# Side-chain replacements in a minibinder for a Paraflavitalea N-acetyltransferase

Target, an N-acetyltransferase from Paraflavitalea: MQPIEIRYATLDDLEAIRALYHAVTLQGSGIARRTAEVTDQYIRSFIRKSLDQGIILVAQQSVSGELVAEVHTARMEPAVFSHVLSDLTIVVHPAFQQYGIGRNIFQALLKEVEDHHPGILRVELVAKESNERALKFYELLGFIKEGRFEKRIASDGGGFEADIPMAWFNPKYK

Starting binder: MLEPALNFLNFMLSVLAKNPSKEMLELVIEYAKKLIELLKAGYSDEEFQKKMAKLKPKHTFRAAEIVAEYEKKNQ

The two are predicted to dock like this:
């Protein structure tokens, strides 16, 4: 596999990020959106929000220029939550999932928070209960489970399952 | 050179398996034909990777259109 550069996204990445998100939805896992729910406006909206009040990173192959992963999170709007990054989504292109890219880009996100965002105490996310691999992955990164949102997300089989809220706390918070 | 192109082909085959249709099969065949065409053209590794990088999003967007139409009909 070509060398990977992890960098901030820009609005020029919109088409490449949209292609990445469509690839993820086509595989049927990785995010809680169907293919039809990945619109230009959705992608543009989270790019702008994360650039303005959060963090958005991409993993780019150095030779081809392809984007193979993306992570974004944004600060919550009300002032009482200004120390919180929320709405966290991470995707890895289905063709590149066995290379540890998801771990590398998520670690880069947390390092960015530690090094450059001393006003952020808490980074939070939600993962569905059945996604044991993601839950273990976040725990290895230092996230802790904070509860269960019972029957919050629909299952493919016509039932519901729990969403598991998790948080990471910035050791460099000031 | 060839591994990233084959990884994408495998991804498209997995999409076809989950969404079997004539349109999706034709799309996978079109990608394979373009891949062969680019391999025969004799590009350097760098030029080949750049051309493939432009080709993959086009096939991804078309696959997404096919699946999105199916999802709308079945909601």
């Amino acid at each position: 596999m070509q060398p990977i550069e992890i960098r901030y996204a820009t609005l020029d990445d919109l088409e490449a990020i949209r292609a990445l998100y469509h690839a993820v939805t086509l595989q049927g896992s990785g995010i809680a959106r169907r293919t039809a729910e990945v619109t230009d406006q959705y992608i543009r909206s989270f790019i702008r929000k994360s650039l303005d009040q959060g963090i958005i990173l991409v993993a780019q192959q150095s030779v081809s220029g392809e984007l193979v992963a993306e992570v974004h999170t944004a600060r919550m709007e009300p002032a009482v939550f200004s120390h919180v990054l929320s709405d966290l989504t991470i995707v890895v292109h289905p063709a590149f999932q066995q290379y540890g890219i998801g771990r590398n880009i998520f670690q880069a996100l947390l390092k960015e928070v530690e090094d450059h965002h001393p006003g952020i105490l808490r980074v939070e996310l939600v993962a569905k209960e059945s996604n044991e691999r993601a839950l273990k992955f976040y725990e290895l990164l230092g996230f802790i489970k904070e509860g269960r949102f019972e029957k919050r997300i629909a299952s493919d089989g016509g039932g519901f399952e729990a969403d598991i809220p998790m948080a990471w706390f910035n050791p460099k918070y000031k | 050179m060839l591994e990233p192109a084959l990884n994408f082909l495998n991804f498209m085959l997995s999409v076809l398996a989950k969404n079997p249709s004539k349109e999706m099969l034709e799309l996978v065949i079109e990608y394979a034909k373009k891949l062969i065409e680019l391999l025969k053209a004799g590009y350097s590794d760098e030029e080949f990777q750049k051309k493939m990088a432009k080709l993959k999003p086009k096939h991804t967007f078309r696959a997404a259109e096919i699946v999105a139409e199916y999802e709308k009909k079945n909601q």

All structures and effects on binding described here are computational predictions, not measurements.

## Along the binder's third helix

The first replacement is A53R, in helix 3, where the alanine rests against target loop residues S64 and E66. The variant is predicted to be a weaker binder than the parent sequence, here the starting design. Arginine hydrogen-bonds to the backbone of target S64 and touches G65, but forms no salt bridge with E66, and binder E46 leaves target V63. The long side chain probably fits poorly so close to the loop.

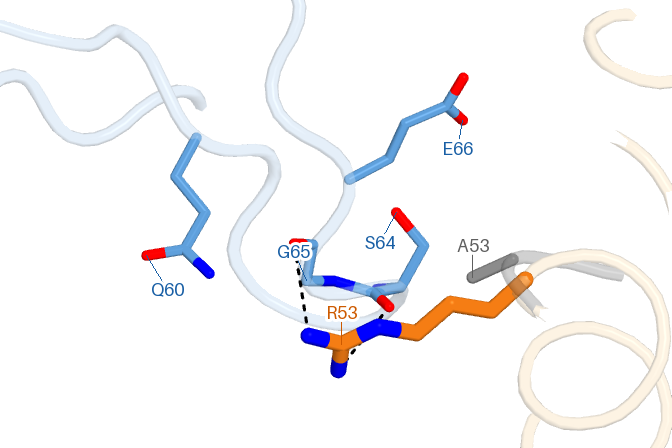
A53R near target Q60, S64, G65 and E66, with the old side chain gray, the new one orange and target residues blue. Here and below, any dashes link polar atoms that lie close in one sampled model; the text counts only contacts that most of the models share.

E71D shortens a glutamate that lies against target R34 and T35 and hydrogen-bonds to the backbone of T35 and A36. Once it is made, the modelled interaction is undermined. Aspartate makes no lasting contact with the target, suggesting that the same charge, one methylene shorter, cannot reach.

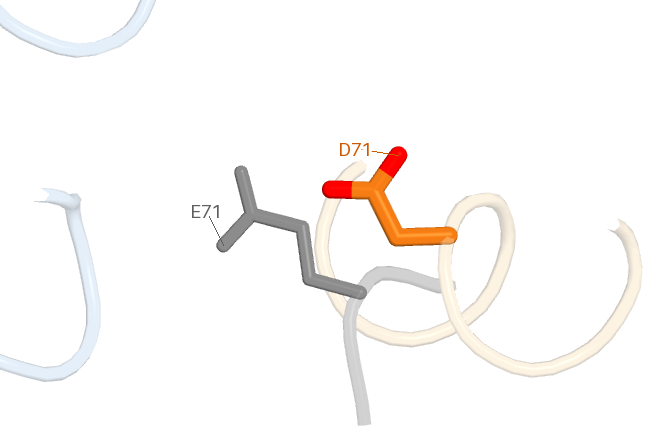
E71D, with the old binder superimposed on the new pose and no target residue near enough to draw.

F61Y adds a hydroxyl to a ring lying on target helix residues E15, R18, A19 and H22. It may render the binder less potent than the parent, by prediction. Tyrosine retains only target R18, so the hydroxyl seems to dislodge the ring from its seat.

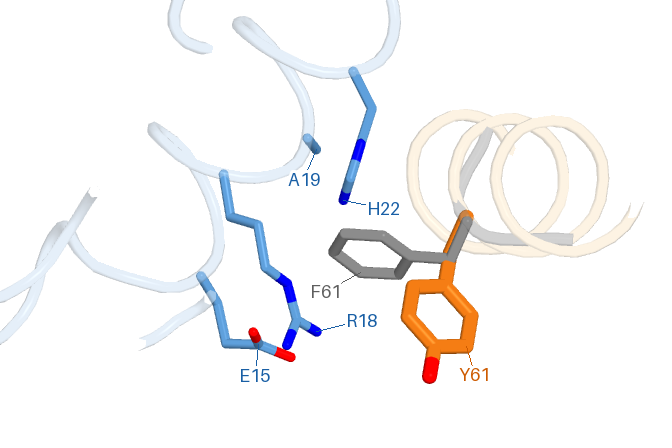
F61Y beside target E15, R18, A19 and H22.

## Around target L26 and T35

F11I, in helix 1, removes a ring that contacts target A23, L26 and P94. Its computed effect on binding is neutral, and the parent is kept. Isoleucine gives up A23 and L26 to sit on target P94 and A95, while binder N7 gains a hydrogen bond to the A95 backbone. The gains may offset the losses.

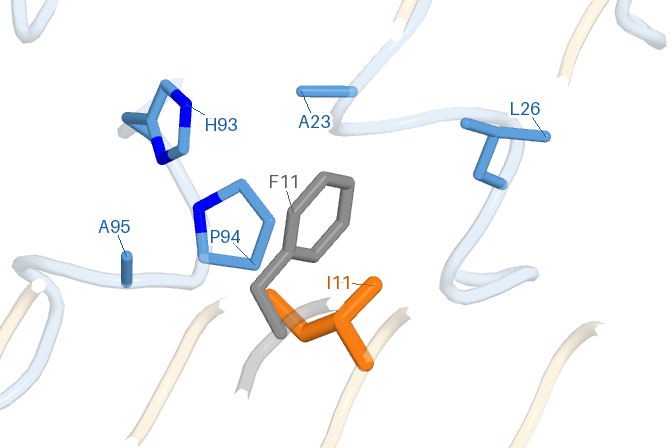
F11I among target A23, L26, H93, P94 and A95.

A64I enlarges a helix 3 alanine that touches target H22. Set against the parent, this variant is expected to be a much weaker binder. Isoleucine reaches target L26 and T35 as well, but binder T60 loses target A19 and binder F61 loses target E15. The added bulk probably acts as a wedge, lifting its neighbors away.

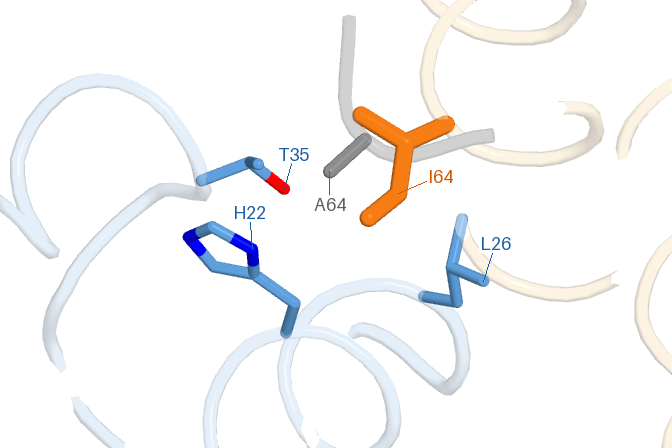
A64I with target H22, L26 and T35.

A68V, a turn further along, replaces an alanine that touches target A36. With it, the predicted interaction is strengthened, and the variant becomes the parent sequence. Valine covers both T35 and A36 of the target, although binder E71 gives up some of its hold there. There appears to be room here for a little more nonpolar surface.

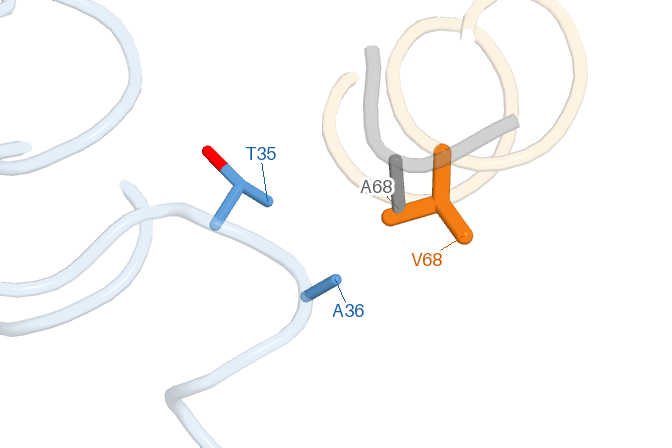
A68V against target T35 and A36.

N19K changes the loop after helix 1, where asparagine only grazes target L26. The model suggests that it leaves the binder about as potent as the parent, which is retained. Lysine finds no stable partner, as fits a position at the margin of the interface.

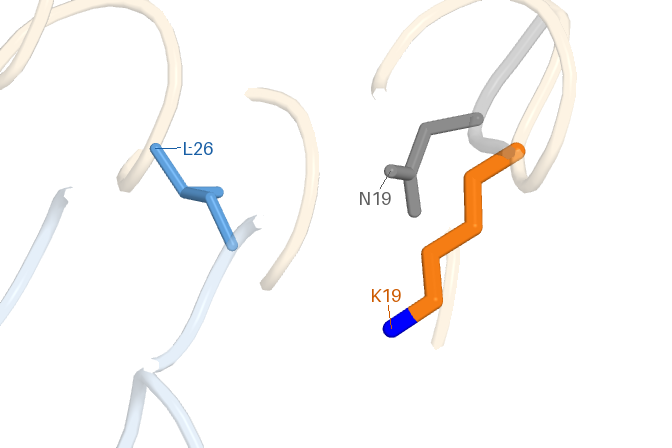
N19K near target L26.

## The middle of helix 3

A53Q returns to the alanine against target S64 and E66. The predicted effect is a large reduction in binding. Glutamine touches both of these and G65, while binder K56 loses its packing against target E66. As with arginine, the likely problem is too much side chain for the space.

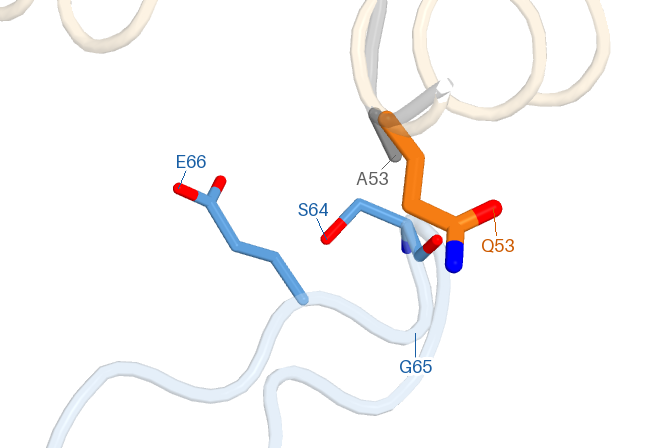
A53Q beside target S64, G65 and E66.

T60L replaces a threonine seated on target A19, H22 and A23. The variant is modelled as a far weaker binder than the parent. Leucine keeps the alanines but loses H22, and binder A53 and K56 stop packing on target E66. Although more hydrophobic, leucine may be the wrong size and shape for this site.

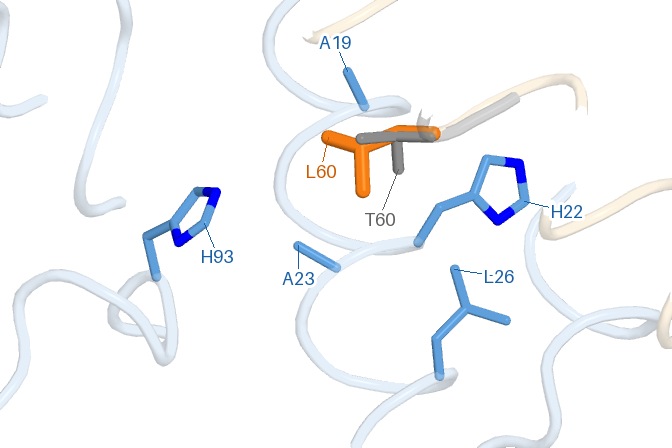
T60L with target A19, H22, A23, L26 and H93.

A64V puts a branched side chain, smaller than isoleucine, in place of the alanine on target H22. Once it is made, the computed interaction is severely undermined. Valine also reaches target L26 and T35, and binder T60 again loses target A19. Even this much bulk seems to disturb the seating of the helix.

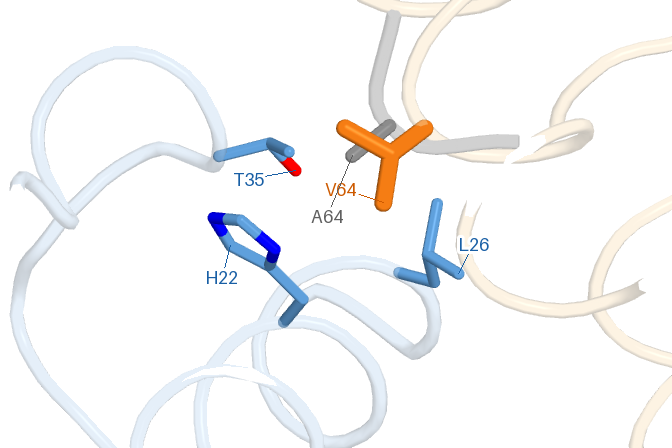
A64V with target H22, L26 and T35.

K56L removes a lysine that packs against target E66 and forms a salt bridge with it. This is predicted to make the binder less potent than the parent. Leucine merely brushes target E66 and F96, and the missing charge pair is the simplest explanation.

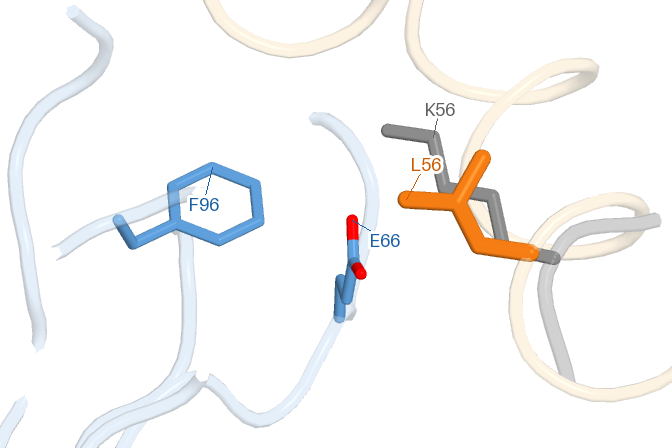
K56L near target E66 and F96.

## The ends of helix 1 and the neighboring face of helix 3

P4E replaces a proline near the start of helix 1 that has no persistent contact with the target. The modelled effect on binding is an improvement, and this variant becomes the parent. Glutamate lies against target M1 and F96 and hydrogen-bonds to the Q61 side chain and to both backbone and side chain of Q2. A long polar residue apparently recruits a patch that proline leaves unused.

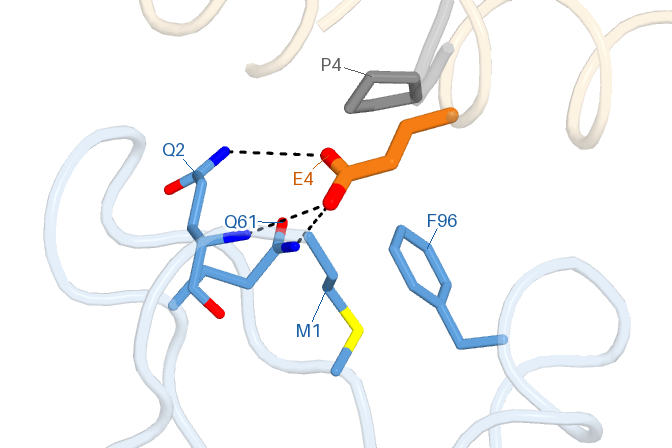
P4E among target M1, Q2, Q61 and F96.

N19Y puts an aromatic ring on the loop that skims target L26. The variant is predicted to be a much weaker binder than the parent. Tyrosine makes just as little contact, and binder K18 loses its packing on target Q27. These small changes do not explain so large a drop.

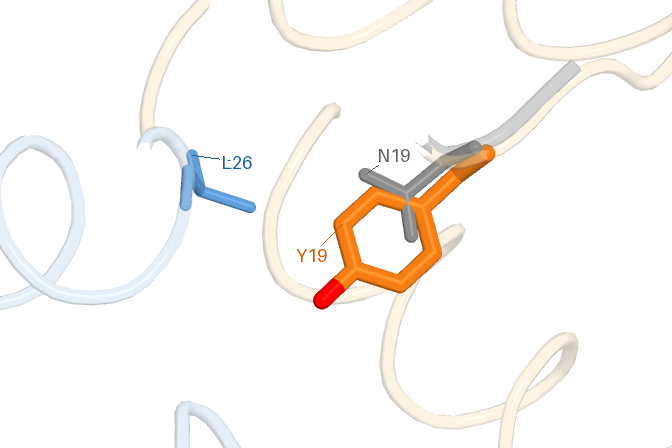
N19Y near target L26.

Q49E charges a helix 3 glutamine that touches and hydrogen-bonds to target Q2. With this replacement the predicted interaction is preserved, and the parent stays. Glutamate keeps a hydrogen bond to Q2 and leans onto target V63 and S64. Either side chain can accept a hydrogen bond, which may be all this position needs.

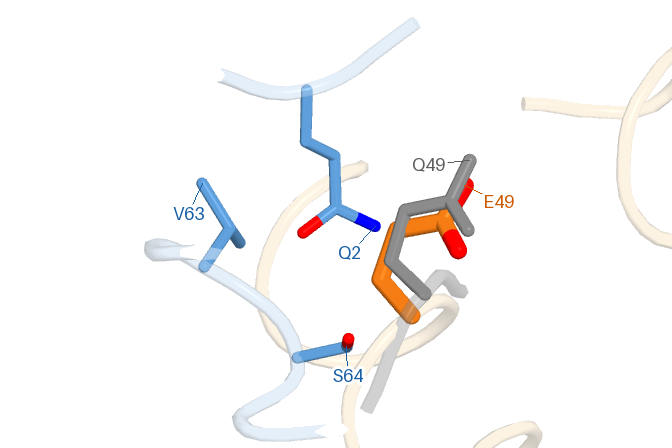
Q49E with target Q2, V63 and S64.

T60L is now made in the parent carrying P4E, where the threonine contacts target H22 and A23. It may render the binder far less potent, according to the model. Leucine again sits on target A19 and A23 without H22, and binder F11 loses target L26. The repeated result points to a poor local fit.

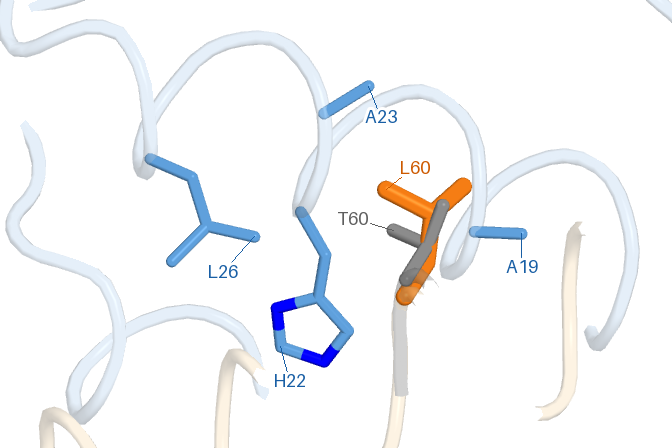
T60L with target A19, H22, A23 and L26.

N19D makes the loop asparagine at the edge of target L26 acidic. The computed effect is a reduction in binding. Aspartate has no steady partner, and binder K18 loses its hydrogen bond to the backbone of target Q27. The loop may influence how the end of helix 1 sits, but the contacts do not establish why lysine is tolerated here while aspartate and tyrosine are not.

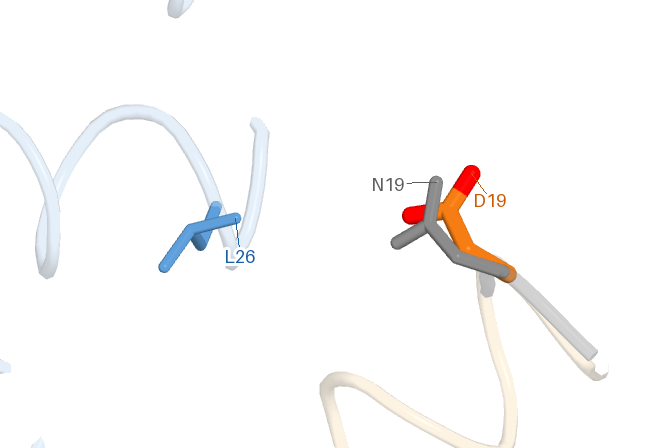
N19D near target L26.

E3R reverses the charge of a helix 1 glutamate that hydrogen-bonds to target Y99. The variant is predicted to be an equivalent binder and is not carried forward. Arginine hardly reaches Y99, while binder N7 gains a hydrogen bond to the backbone of target A95. The original bond is probably either minor or compensated.

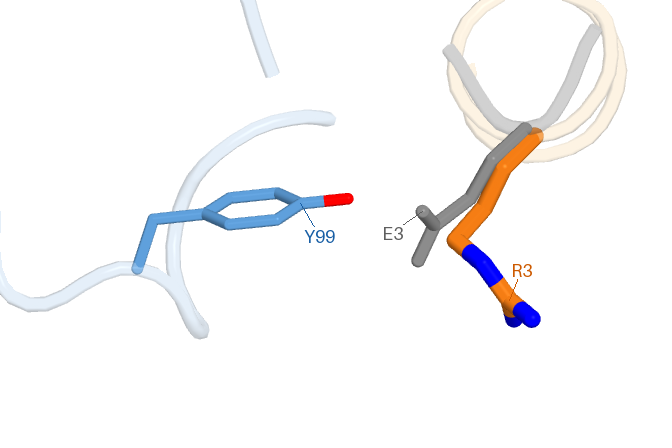
E3R beside target Y99.

K56R exchanges the lysine in the salt bridge with target E66 for another basic residue. Once it is made, the modelled interaction is strengthened, and the replacement is kept. Arginine holds the salt bridge and also packs against target F96, while binder N7 and F8 gain contacts with target A95. Its broad guanidinium group plausibly suits a site with both a carboxylate and an aromatic ring, whereas leucine cannot supply the charge.

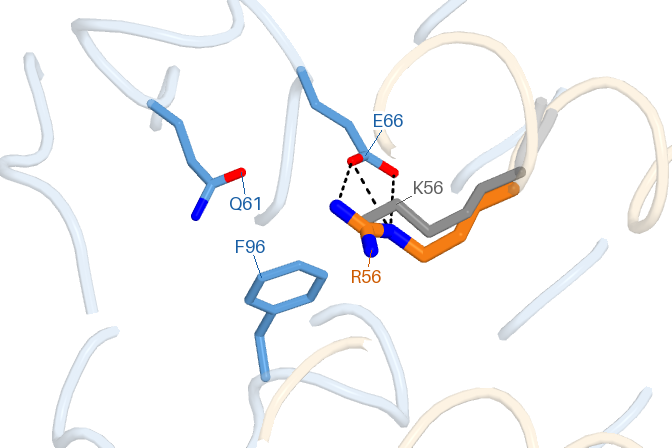
K56R with target Q61, E66 and F96.

## The resulting complex

The best design carries A68V, P4E and K56R. It is predicted to bind far better than the starting design, with a confidently modelled interface.

Final binder: MLEEALNFLNFMLSVLAKNPSKEMLELVIEYAKKLIELLKAGYSDEEFQKKMAKLRPKHTFRAAEIVVEYEKKNQ

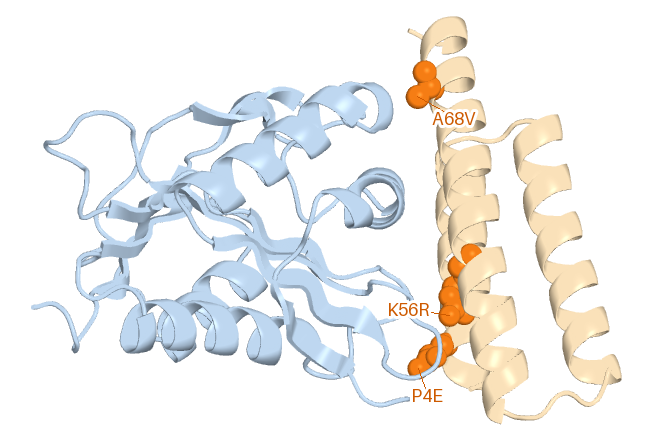
The whole final complex, with the target pale blue, the binder pale orange and side chains that differ from the start as orange spheres.

## What this target wants from a binder

The predictions favor a closely seated helix 3, with phenylalanine at binder position 61 on target E15, R18, A19 and H22, and compact T60 and A64 beside target H22. Alanine is likewise preferred at binder position 53, against the target's S64 loop. Binder position 68 benefits from valine over target T35 and A36, and position 56 from a positive charge facing target E66, best supplied by arginine, which also reaches F96.

On helix 1, binder F11 and V15 cover target L26, though isoleucine is tolerated at 11, and binder N7 and F8 engage the target loop around A95. Glutamate is favored over proline at binder position 4. It still lies on target M1 and F96 in the final model, although its hydrogen bonds do not persist. Binder positions 3 and 49 each tolerate the change of charge tried.

The predictions argue most strongly against added bulk at binder positions 53, 60 and 64, where a larger residue can make new contacts and still fare much worse. They also disfavor tyrosine at 61, leucine at 56, and tyrosine or aspartate at 19. Shortening binder E71 is unfavorable in the starting design, though that residue no longer holds the target in the final model.